# Antibody Fv variants against a CdiI immunity protein domain

The target is a CdiI immunity protein domain-containing protein from Micromonospora.

Target sequence: MPFETLTYLAQWFHQDYDLLAPTPADLVRDFLATEEPQTVEELRRDLDQLAATDPTEEEVRALWLDHARSSYDPVQHGSSYLEWIRQIREIVAAGS

Starting Fv: VH: QVQLQESGPGLVKPSETLSLTCTVSGSSISRYIWHWVRQPPGKGLEGLGVINFDGETKYNSALMSRVTISKDNSKSQVSLKMSSLTAADTAVYYCARHDMRGNEAVWGQGTTVTVSS VL: DIQMTQSPSSLSASLGDRVTISCSASQGIFKFLNWYQQKPDGTVKLLIYYASKLQSGVPSRFSGSGSGTDYTLTISSLQPEDIATYYCQQSITAVLTFGGGTKLEIK

Computed backbone of the complex, before any changes:
């Protein structure tokens, strides 16, 4: 499956994620601090690969919500799916 | 060092409301997630509910109509109220600090509550 | 709701034995699994967090492993001070859910 590690990150956003992390960005940081360096590098590659496809909002939505079954919907929180992916990429780049 | 100390009545009558306080030292409580857990005599641990850094709560579905958790950041206190007590509520009650990663988990000593006529 | 099934419920072992305790979740919990030790006096202490990470101050004879739904606590060489009840606990959901416990005794 393409984007397996990005899918794994999305599944960390379980039904109670918003009680357990102050912001979605903080949950991404918790993932990076908890997982092994190899997993973090796989996530970076998945994000780079996804960005190289020049995805639409709907393609990212389908990956994040439908395929990965994340409970965090960026659009319901005043953002977009493309902006959320860019934010994740920035967090990963800053945490390296 | 972070320490948690539960306090409250040791003996309470059926139908009354239990009020317990967890006093936290060595840390503010505003950054963390706080749990109440109980253990009936000879039985296992049962989570009662949680209050997060924003004051949002979630409760054990079997008990949610009877349980209220609150906090007072200025007093460094987390509180539990449980109404309509029965003998089945006799237990040791613990407060605990937890996060999603679990690496900051700290438990109090526990306080024994007996519900008896 | 996530249910945790822990086995065995009780265990007798000799000093120096390798002890293994199992914990199974009703759905995937992504390594958000803790192990606790409860001493006979009621004191509860964290041993292992995130399935396999050893809490500071915990002896290296304790280890944890697992992923998905199935997790294991191992004591590589049982010591007298390890007499306790051990609990697994999932931490992916807000309300904590514990296994039924494993009472460990020295025979």
């Amino acid at each position: 499956m393409p984007f397996e590690t990005l899918t794994y990150l999305a599944q960390w956003f379980h039904q109670d994620y918003d009680l357990l992390a102050p912001t979605p960005a903080d949950l991404v940081r918790d993932f990076l601090a908890t997982e092994e360096p190899q997993t973090v590098e796989e996530l970076r590659r998945d994000l780079d690969q996804l960005a190289a496809t020049d995805p639409t909002e709907e393609e990212v939505r389908a990956l994040w919500l439908d395929h990965a079954r994340s409970s965090y919907d960026p659009v319901q929180h005043g953002s977009s799916y493309l902006e959320w992916i860019r934010q994740i990429r920035e967090i990963v780049a800053a945490g390296s | 060092q972070v320490q948690l100390q539960e306090s409250g009545p040791g003996l309470v009558k059926p139908s009354e409301t239990l009020s317990l306080t967890c006093t936290v030292s060595g840390s503010s409580i505003s950054r963390y997630i706080w749990h109440w857990v109980r253990q009936p005599p000879g039985k296992g641990l049962e989570g009662l509910g949680v209050i997060n850094f924003d004051g949002e709560t979630k409760y054990n579905s079997a008990l949610m109509s009877r349980v209220t958790i609150s906090k007072d950041n200025s007093k460094s206190q987390v509180s539990l109220k449980m109404s309509s007590l029965t003998a089945a509520d006799t237990a040791v009650y613990y407060c605990a600090r937890h996060d999603m990663r679990g690496n900051e988990a700290v438990w109090g000593q526990g306080t024994t509550v007996t519900v008896s006529s | 709701d996530i249910q945790m099934t822990q086995s065995p419920s009780s265990l007798s072992a000799s000093l120096g034995d390798r002890v293994t305790i199992s914990c199974s979740a009703s759905q995937g919990i992504f390594k958000f699994l803790n192990w606790y030790q409860q001493k006979p006096d009621g004191t509860v202490k964290l041993l292992i967090y995130y399935a396999s990470k050893l809490q500071s101050g915990v002896p290296s004879r304790f280890s944890g492993s697992g992923s998905g739904t199935d997790y294991t606590l191992t004591i590589s060489s049982l010591q007298p001070e390890d007499i306790a009840t051990y609990y697994c606990q999932q931490s992916i959901t807000a309300v904590l859910t514990f296994g039924g416990g494993t009472k460990l005794e020295i025979k």

All structures and binding effects here are predictions from computer-built interfaces, not measurements.

## The Trp12 and Leu20 surface

The first variant is H:I33V + H:M100V + L:F32M + L:I92S (H: and L: mark the antibody's heavy and light chains, each numbered sequentially; unprefixed residues are the target's). H:Ile33 touches Leu20, H:Met100 Leu20 and Leu27, L:Phe32 Trp12, and L:Ile92 His14. Predicted affinity improves, and this becomes the parent. The pose shifts: H:Val100 meets Trp12, L:Met32 spans Tyr8, Gln11 and Trp12, and H:Arg101 forms a salt bridge with Glu35. No single mutation can be credited.

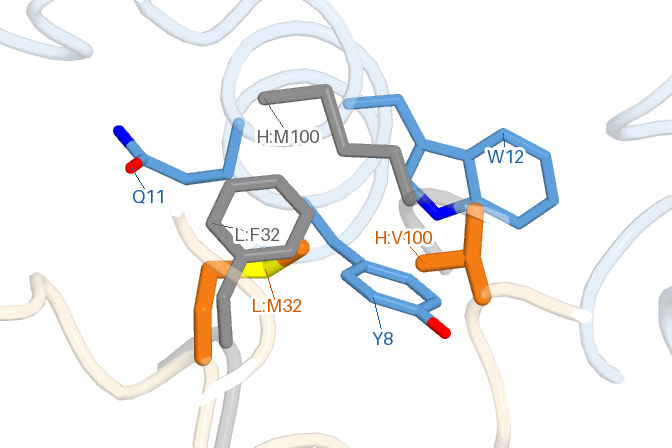
L:F32M and H:M100V near Tyr8, Gln11 and Trp12, overlaid on the new pose, with old side chains gray, new ones orange and target residues blue. In every panel, a dashed line is a polar contact in that particular model; the text goes by what most predictions agree on, which may be fewer bonds.

In H:F53V + H:E56F + H:V100M + L:I29T, the old H:Phe53 covers Leu19 through Pro22, H:Glu56 grazes Leu19, H:Val100 touches Trp12, and L:Ile29 has no lasting contact. The modelled interface is plausibly less stable. H:Met100 reaches Trp12, Leu20 and Asp30, but H:Val53 only brushes Pro22, so losing the ring may outweigh that gain.

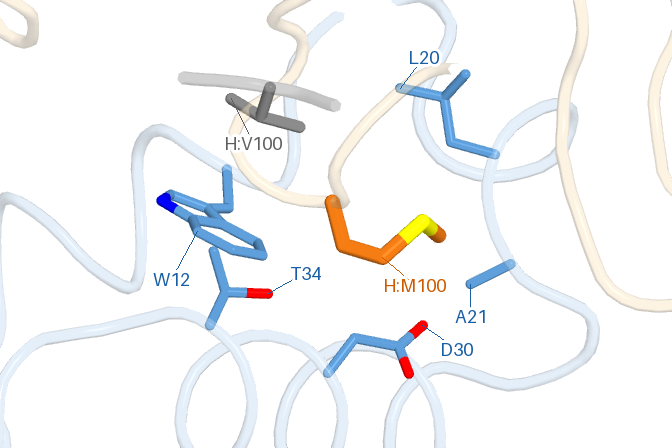
H:V100M among Trp12, Leu20, Ala21, Asp30 and Thr34, overlaid on the new pose.

H:E56K + L:S92I replaces residues lightly touching Leu19 and His14/Gln15, respectively. Predicted binding holds about steady, and the parent stays. The L:Ile92 backbone hydrogen-bonds to His14 while L:Met32 loses Tyr8 and Trp12, perhaps an even trade.

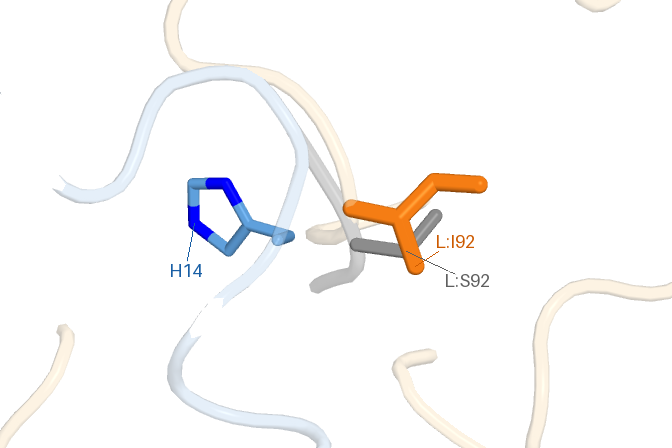
L:S92I beside His14.

## Around Tyr8

H:F53Y + H:K58S + H:H98Y + L:Y50F alters the Leu19–Pro22 cover, a salt bridge to Asp16, and contacts with Leu20 and Tyr8, respectively. Predicted affinity is severely compromised. The complex cannot be modelled reliably, so the lost salt bridge is only one suspect.

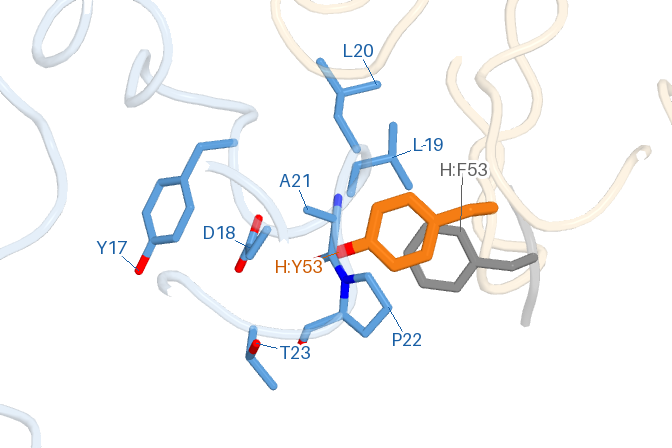
H:F53Y near Tyr17 through Thr23, placed on the parent's pose.

L:Y50V alone replaces the ring resting against Tyr8. The computed interface is plausibly less stable. Valine only skims Tyr8, Thr34 and Glu35, the pose shifts, and heavy-chain contacts with Trp12, Leu20 and Glu35 disappear. The larger ring probably helps seat both chains.

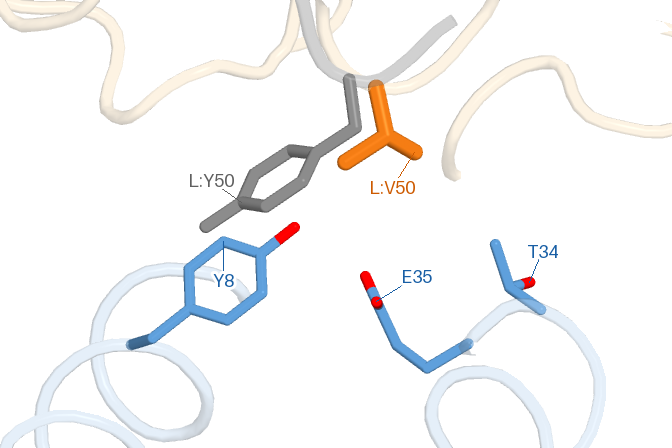
L:Y50V with Tyr8, Thr34 and Glu35, overlaid on the new pose.

L:Y50F removes just the hydroxyl from that Tyr8 partner. Predicted binding weakens. Phenylalanine hardly reaches Tyr8, and the H:Arg101–Glu35 salt bridge goes. A ring alone seems insufficient, although the parent shows no hydroxyl hydrogen bond to the target that would explain why.

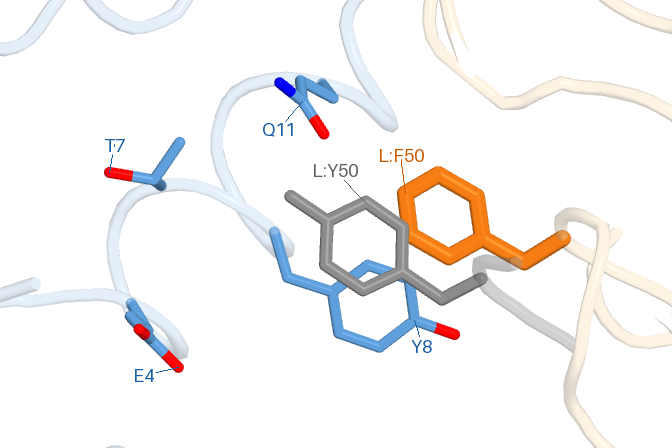
L:Y50F near Glu4, Thr7, Tyr8 and Gln11.

L:Y50L + L:Q55G + L:V95A changes the same Tyr8 contact and marginal ones with Glu36 and Asp16. Expected affinity falls sharply. No dependable pose emerges, but the result fits the two single substitutions in suggesting a preference for L:Tyr50.

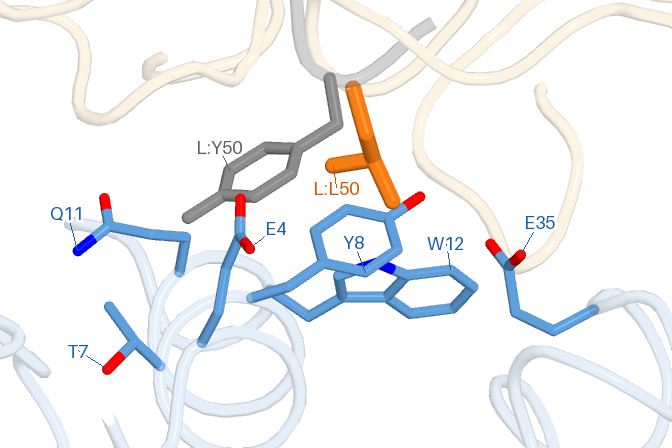
L:Y50L near Tyr8, Gln11, Trp12 and Glu35, placed on the parent's pose.

## The His14–Leu20 stretch

In L:M32T + L:L54M + L:S92H + L:A94Y, the old L:Met32 covers Tyr8, Gln11 and Trp12, L:Leu54 has no steady partner, and L:Ser92 grazes His14 and Gln15. L:Ala94 touches Asp16 and Leu20, its backbone hydrogen-bonding to Asp16. The predicted interface is far less stable, with no trustworthy pose. Tyrosine may crowd the close approach that alanine allows.

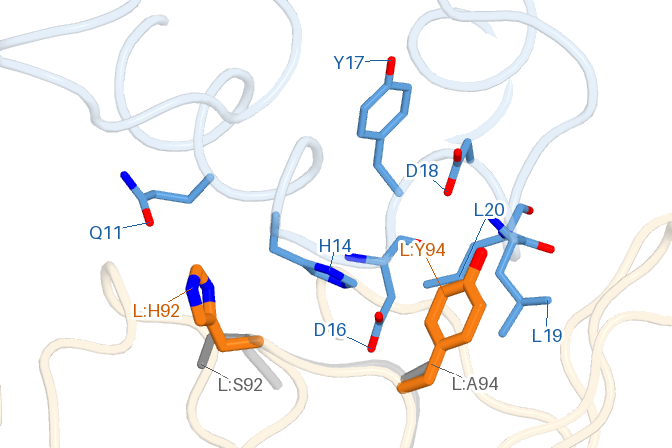
L:A94Y and L:S92H near Gln11, His14 and Asp16 through Leu20, placed on the parent's pose.

H:N52P + L:K31L + L:S56K + L:S91T replaces hydrogen-bonding partners of the Leu19 backbone (H:Asn52) and Glu36 (L:Ser56), plus residues brushing Glu4 (L:Lys31) and His14 (L:Ser91). Predicted binding weakens greatly, and the binder's placement is uncertain. Proline cannot replace asparagine's side-chain hydrogen bond and restricts the loop, which may contribute.

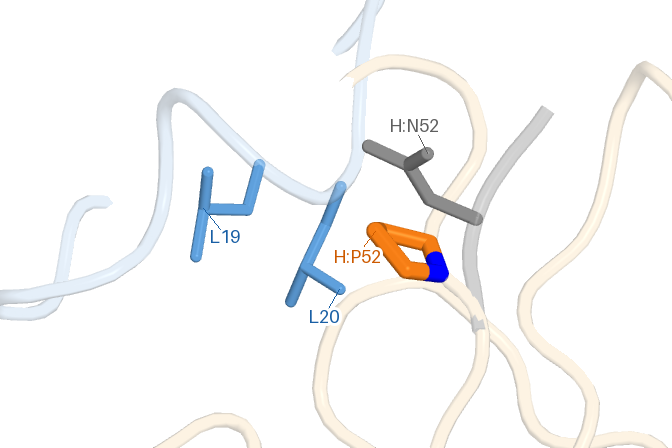
H:N52P beside Leu19 and Leu20.

H:V100M, now alone, lengthens a side chain touching Trp12. Predicted affinity improves, making this the parent. Methionine keeps Trp12 and adds His14, probably because its flexible, nonpolar chain can reach both rings. Its earlier setback therefore likely came from the accompanying mutations.

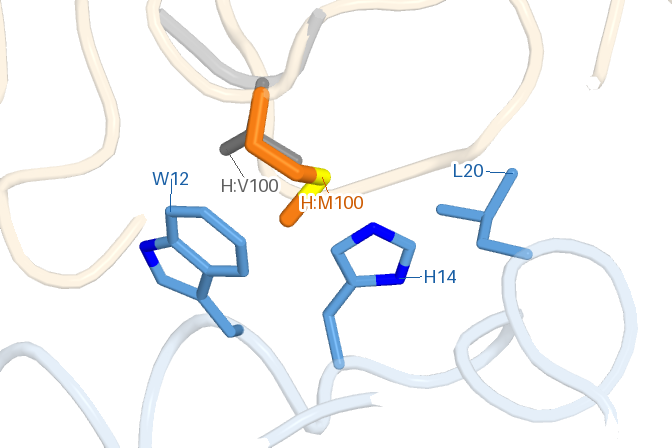
H:V100M with Trp12, His14 and Leu20.

## Gln11, Gln15 and the acidic patches

L:F30N + L:T93S changes the residue against Gln11 and Arg69 and the one against Gln15. The modelled interface is plausibly more stable, and both mutations carry forward. Those contacts persist and L:Tyr50 gains Gln11, although salt bridges to Glu4 and Glu42 are lost. Smaller polar side chains may suit these polar neighbours.

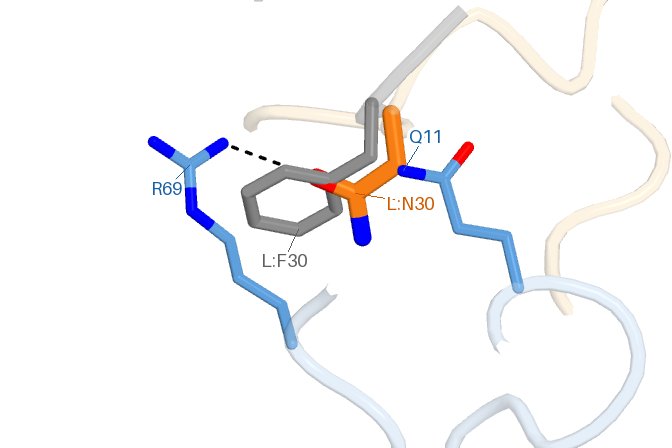
L:F30N beside Gln11 and Arg69.

In H:E56K + H:R101I + L:M32F, the old H:Glu56 touches Leu19, H:Arg101 touches Thr34 and pairs with Glu35, and L:Met32 meets Gln11 and Trp12. Predicted binding weakens markedly. H:Lys56 and L:Phe32 keep their predecessors' partners, but H:Ile101 turns to Trp12. The missing salt bridge is the likeliest cause.

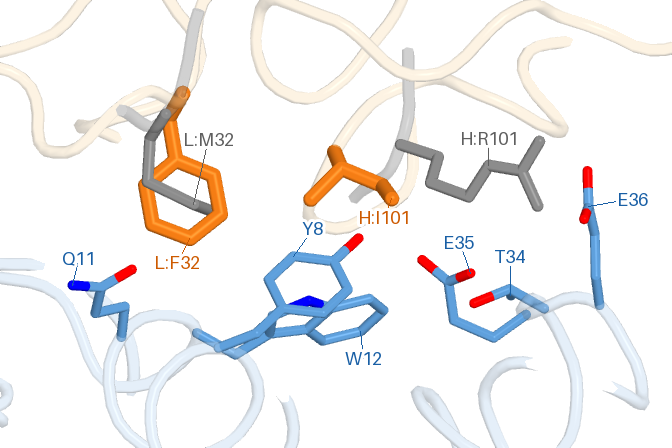
H:R101I and L:M32F among Tyr8, Gln11, Trp12 and Thr34 through Glu36.

H:R31S + H:H98G + H:R101T + L:S92R changes that arginine again, with H:His98 on Leu20, L:Ser92 grazing His14 and Gln15, and the non-contacting H:Arg31. Computed affinity is heavily compromised. H:Gly98 loses Leu20, H:Thr101 meets Trp12, and H:Met100 leaves Trp12 for Ala21, Pro22 and Asp26. The loop apparently rearranges without its charged anchor and histidine.

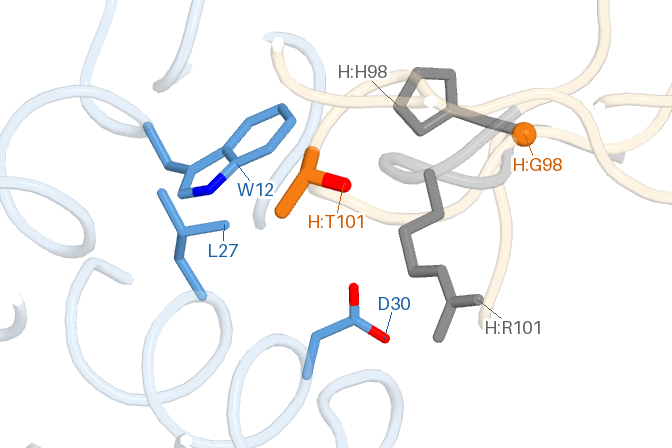
H:R101T and H:H98G near Trp12, Leu27 and Asp30, overlaid on the new pose.

In H:V33I + H:K58R + H:D99A, the old H:Val33 touches Leu20, H:Lys58 lies along Asp16 and Leu19 with a salt bridge to Asp16, and H:Asp99 skims Thr34. The predicted interface is plausibly less stable. H:Arg58 keeps the salt bridge but fits less closely against Asp16, and H:Phe53 loses Leu19. Extra bulk may disturb this region.

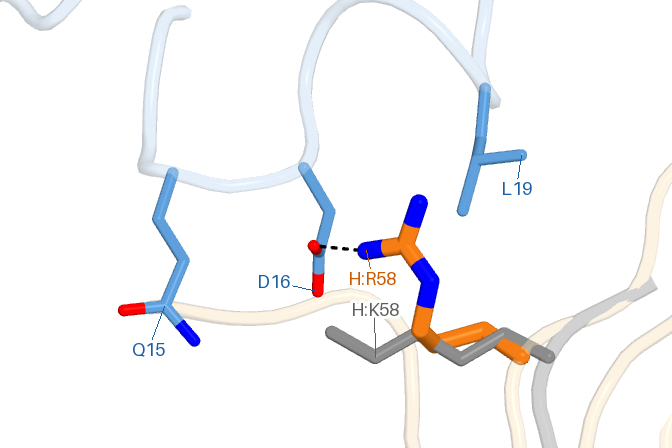
H:K58R with Gln15, Asp16 and Leu19.

L:S93I alone changes the serine against Gln15. Predicted binding weakens substantially. Isoleucine still touches Gln15, while H:Phe53 loses Leu19 and L:Asn30 loses Arg69. A larger hydrophobe probably suits this polar spot poorly, though the contacts hardly explain so large a drop.

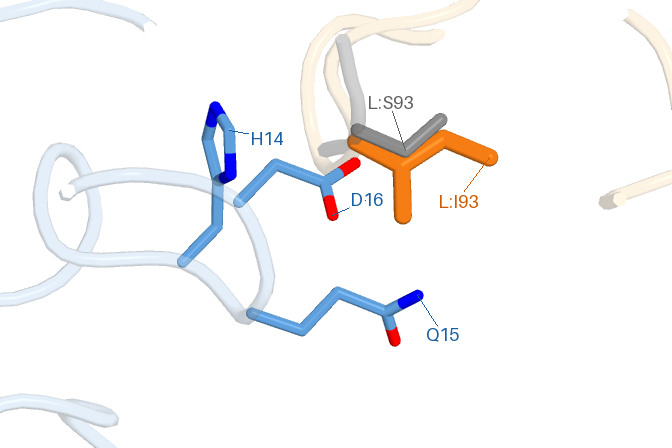
L:S93I near His14, Gln15 and Asp16.

## The Ala21–Pro22 loop and the His14 edge

H:F53Y + L:M32F + L:S91Y replaces the ring over Leu19–Pro22, the methionine on Gln11 and Trp12, and a serine brushing His14. Predicted affinity improves, and this becomes the parent. H:Tyr53 gives up Leu19 but hydrogen-bonds to the Ala21 backbone, L:Phe32 adds Tyr8, and L:Tyr91 remains marginal. The hydroxyl and broader aromatic contact may both help, and the earlier setbacks containing H:F53Y or L:M32F probably arose elsewhere.

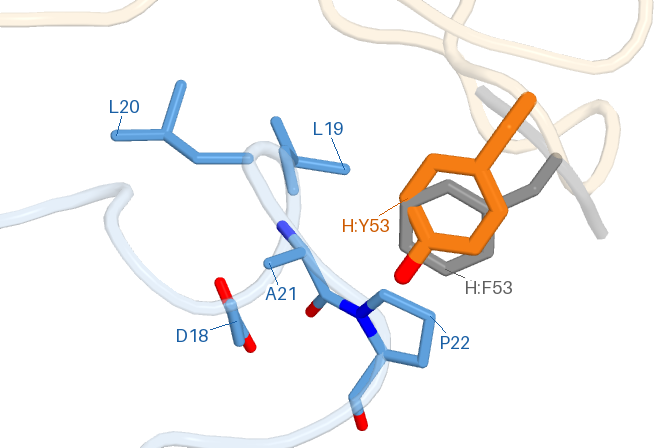
H:F53Y beside Asp18 through Pro22.

L:S92Y + L:V95Y enlarges residues just touching His14/Gln15 and Asp16, respectively. The modelled interface is plausibly less stable. L:Tyr92 rests on His14 and hydrogen-bonds to it and to the Arg69 backbone, while L:Tyr95 only grazes Asp16. These added contacts do not explain the decline.

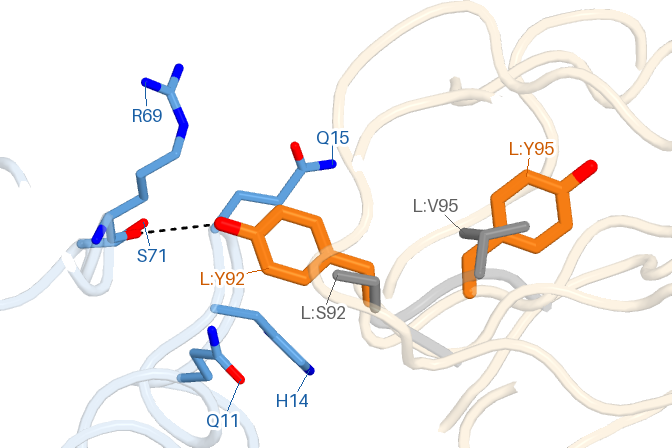
L:S92Y and L:V95Y near Gln11, His14, Gln15, Arg69 and Ser71.

In H:R31L + H:V33T + H:Y53L + L:S93F, the old H:Arg31 brushes Asp30, H:Val33 brushes Leu19 and Leu20, H:Tyr53 holds Leu20–Pro22, and L:Ser93 meets Gln15. Predicted binding weakens drastically. The pose shifts, H:Thr33 hydrogen-bonds to the Leu19 backbone, H:Leu53 keeps only Pro22, and H:Arg101 swings from Thr34 and Glu35 to Asp30. Losing the H:Tyr53 ring and adding bulk at L:Ser93 both echo earlier losses.

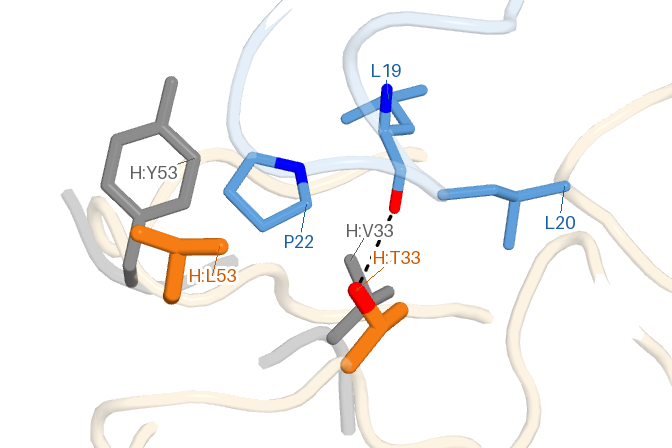
H:Y53L and H:V33T near Leu19, Leu20 and Pro22, overlaid on the new pose.

## What the target favors

The best design is the parent produced by H:F53Y + L:M32F + L:S91Y, confidently modelled and predicted to bind far better than the start. Its net mutations are H:I33V + H:F53Y + L:F30N + L:S91Y + L:I92S + L:T93S, since H:Met100 and L:Phe32 have returned.

Final Fv: VH: QVQLQESGPGLVKPSETLSLTCTVSGSSISRYVWHWVRQPPGKGLEGLGVINYDGETKYNSALMSRVTISKDNSKSQVSLKMSSLTAADTAVYYCARHDMRGNEAVWGQGTTVTVSS VL: DIQMTQSPSSLSASLGDRVTISCSASQGINKFLNWYQQKPDGTVKLLIYYASKLQSGVPSRFSGSGSGTDYTLTISSLQPEDIATYYCQQYSSAVLTFGGGTKLEIK

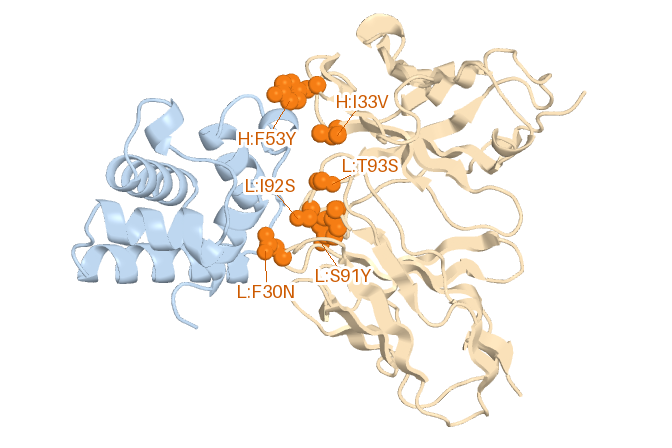
The final complex, target pale blue and binder pale orange, with side chains that differ from the start as orange spheres.

The predictions favor aromatic and flexible nonpolar side chains over the target's hydrophobic surface: L:Tyr50 on Tyr8, L:Phe32 across Tyr8, Gln11 and Trp12, H:Met100 across Trp12, His14 and Leu20, and H:Tyr53 along Leu20–Pro22. Positive charges flank these, H:Lys58 at Asp16 and H:Arg101 at Glu35/Glu36. Compact residues suit the polar contacts: H:Asn52 at the Leu19 backbone, L:Asn30 at Gln11, L:Ser93 at Gln15, and L:Ala94 bonding through its backbone to Asp16.

The clearest things to avoid, from single mutations, are replacing L:Tyr50, even with phenylalanine, and putting a large hydrophobe at L:Ser93. Combined mutations also argue, less firmly, against removing the ring at H:Tyr53, neutralizing H:Arg101 or crowding the light-chain loop beside His14–Asp16.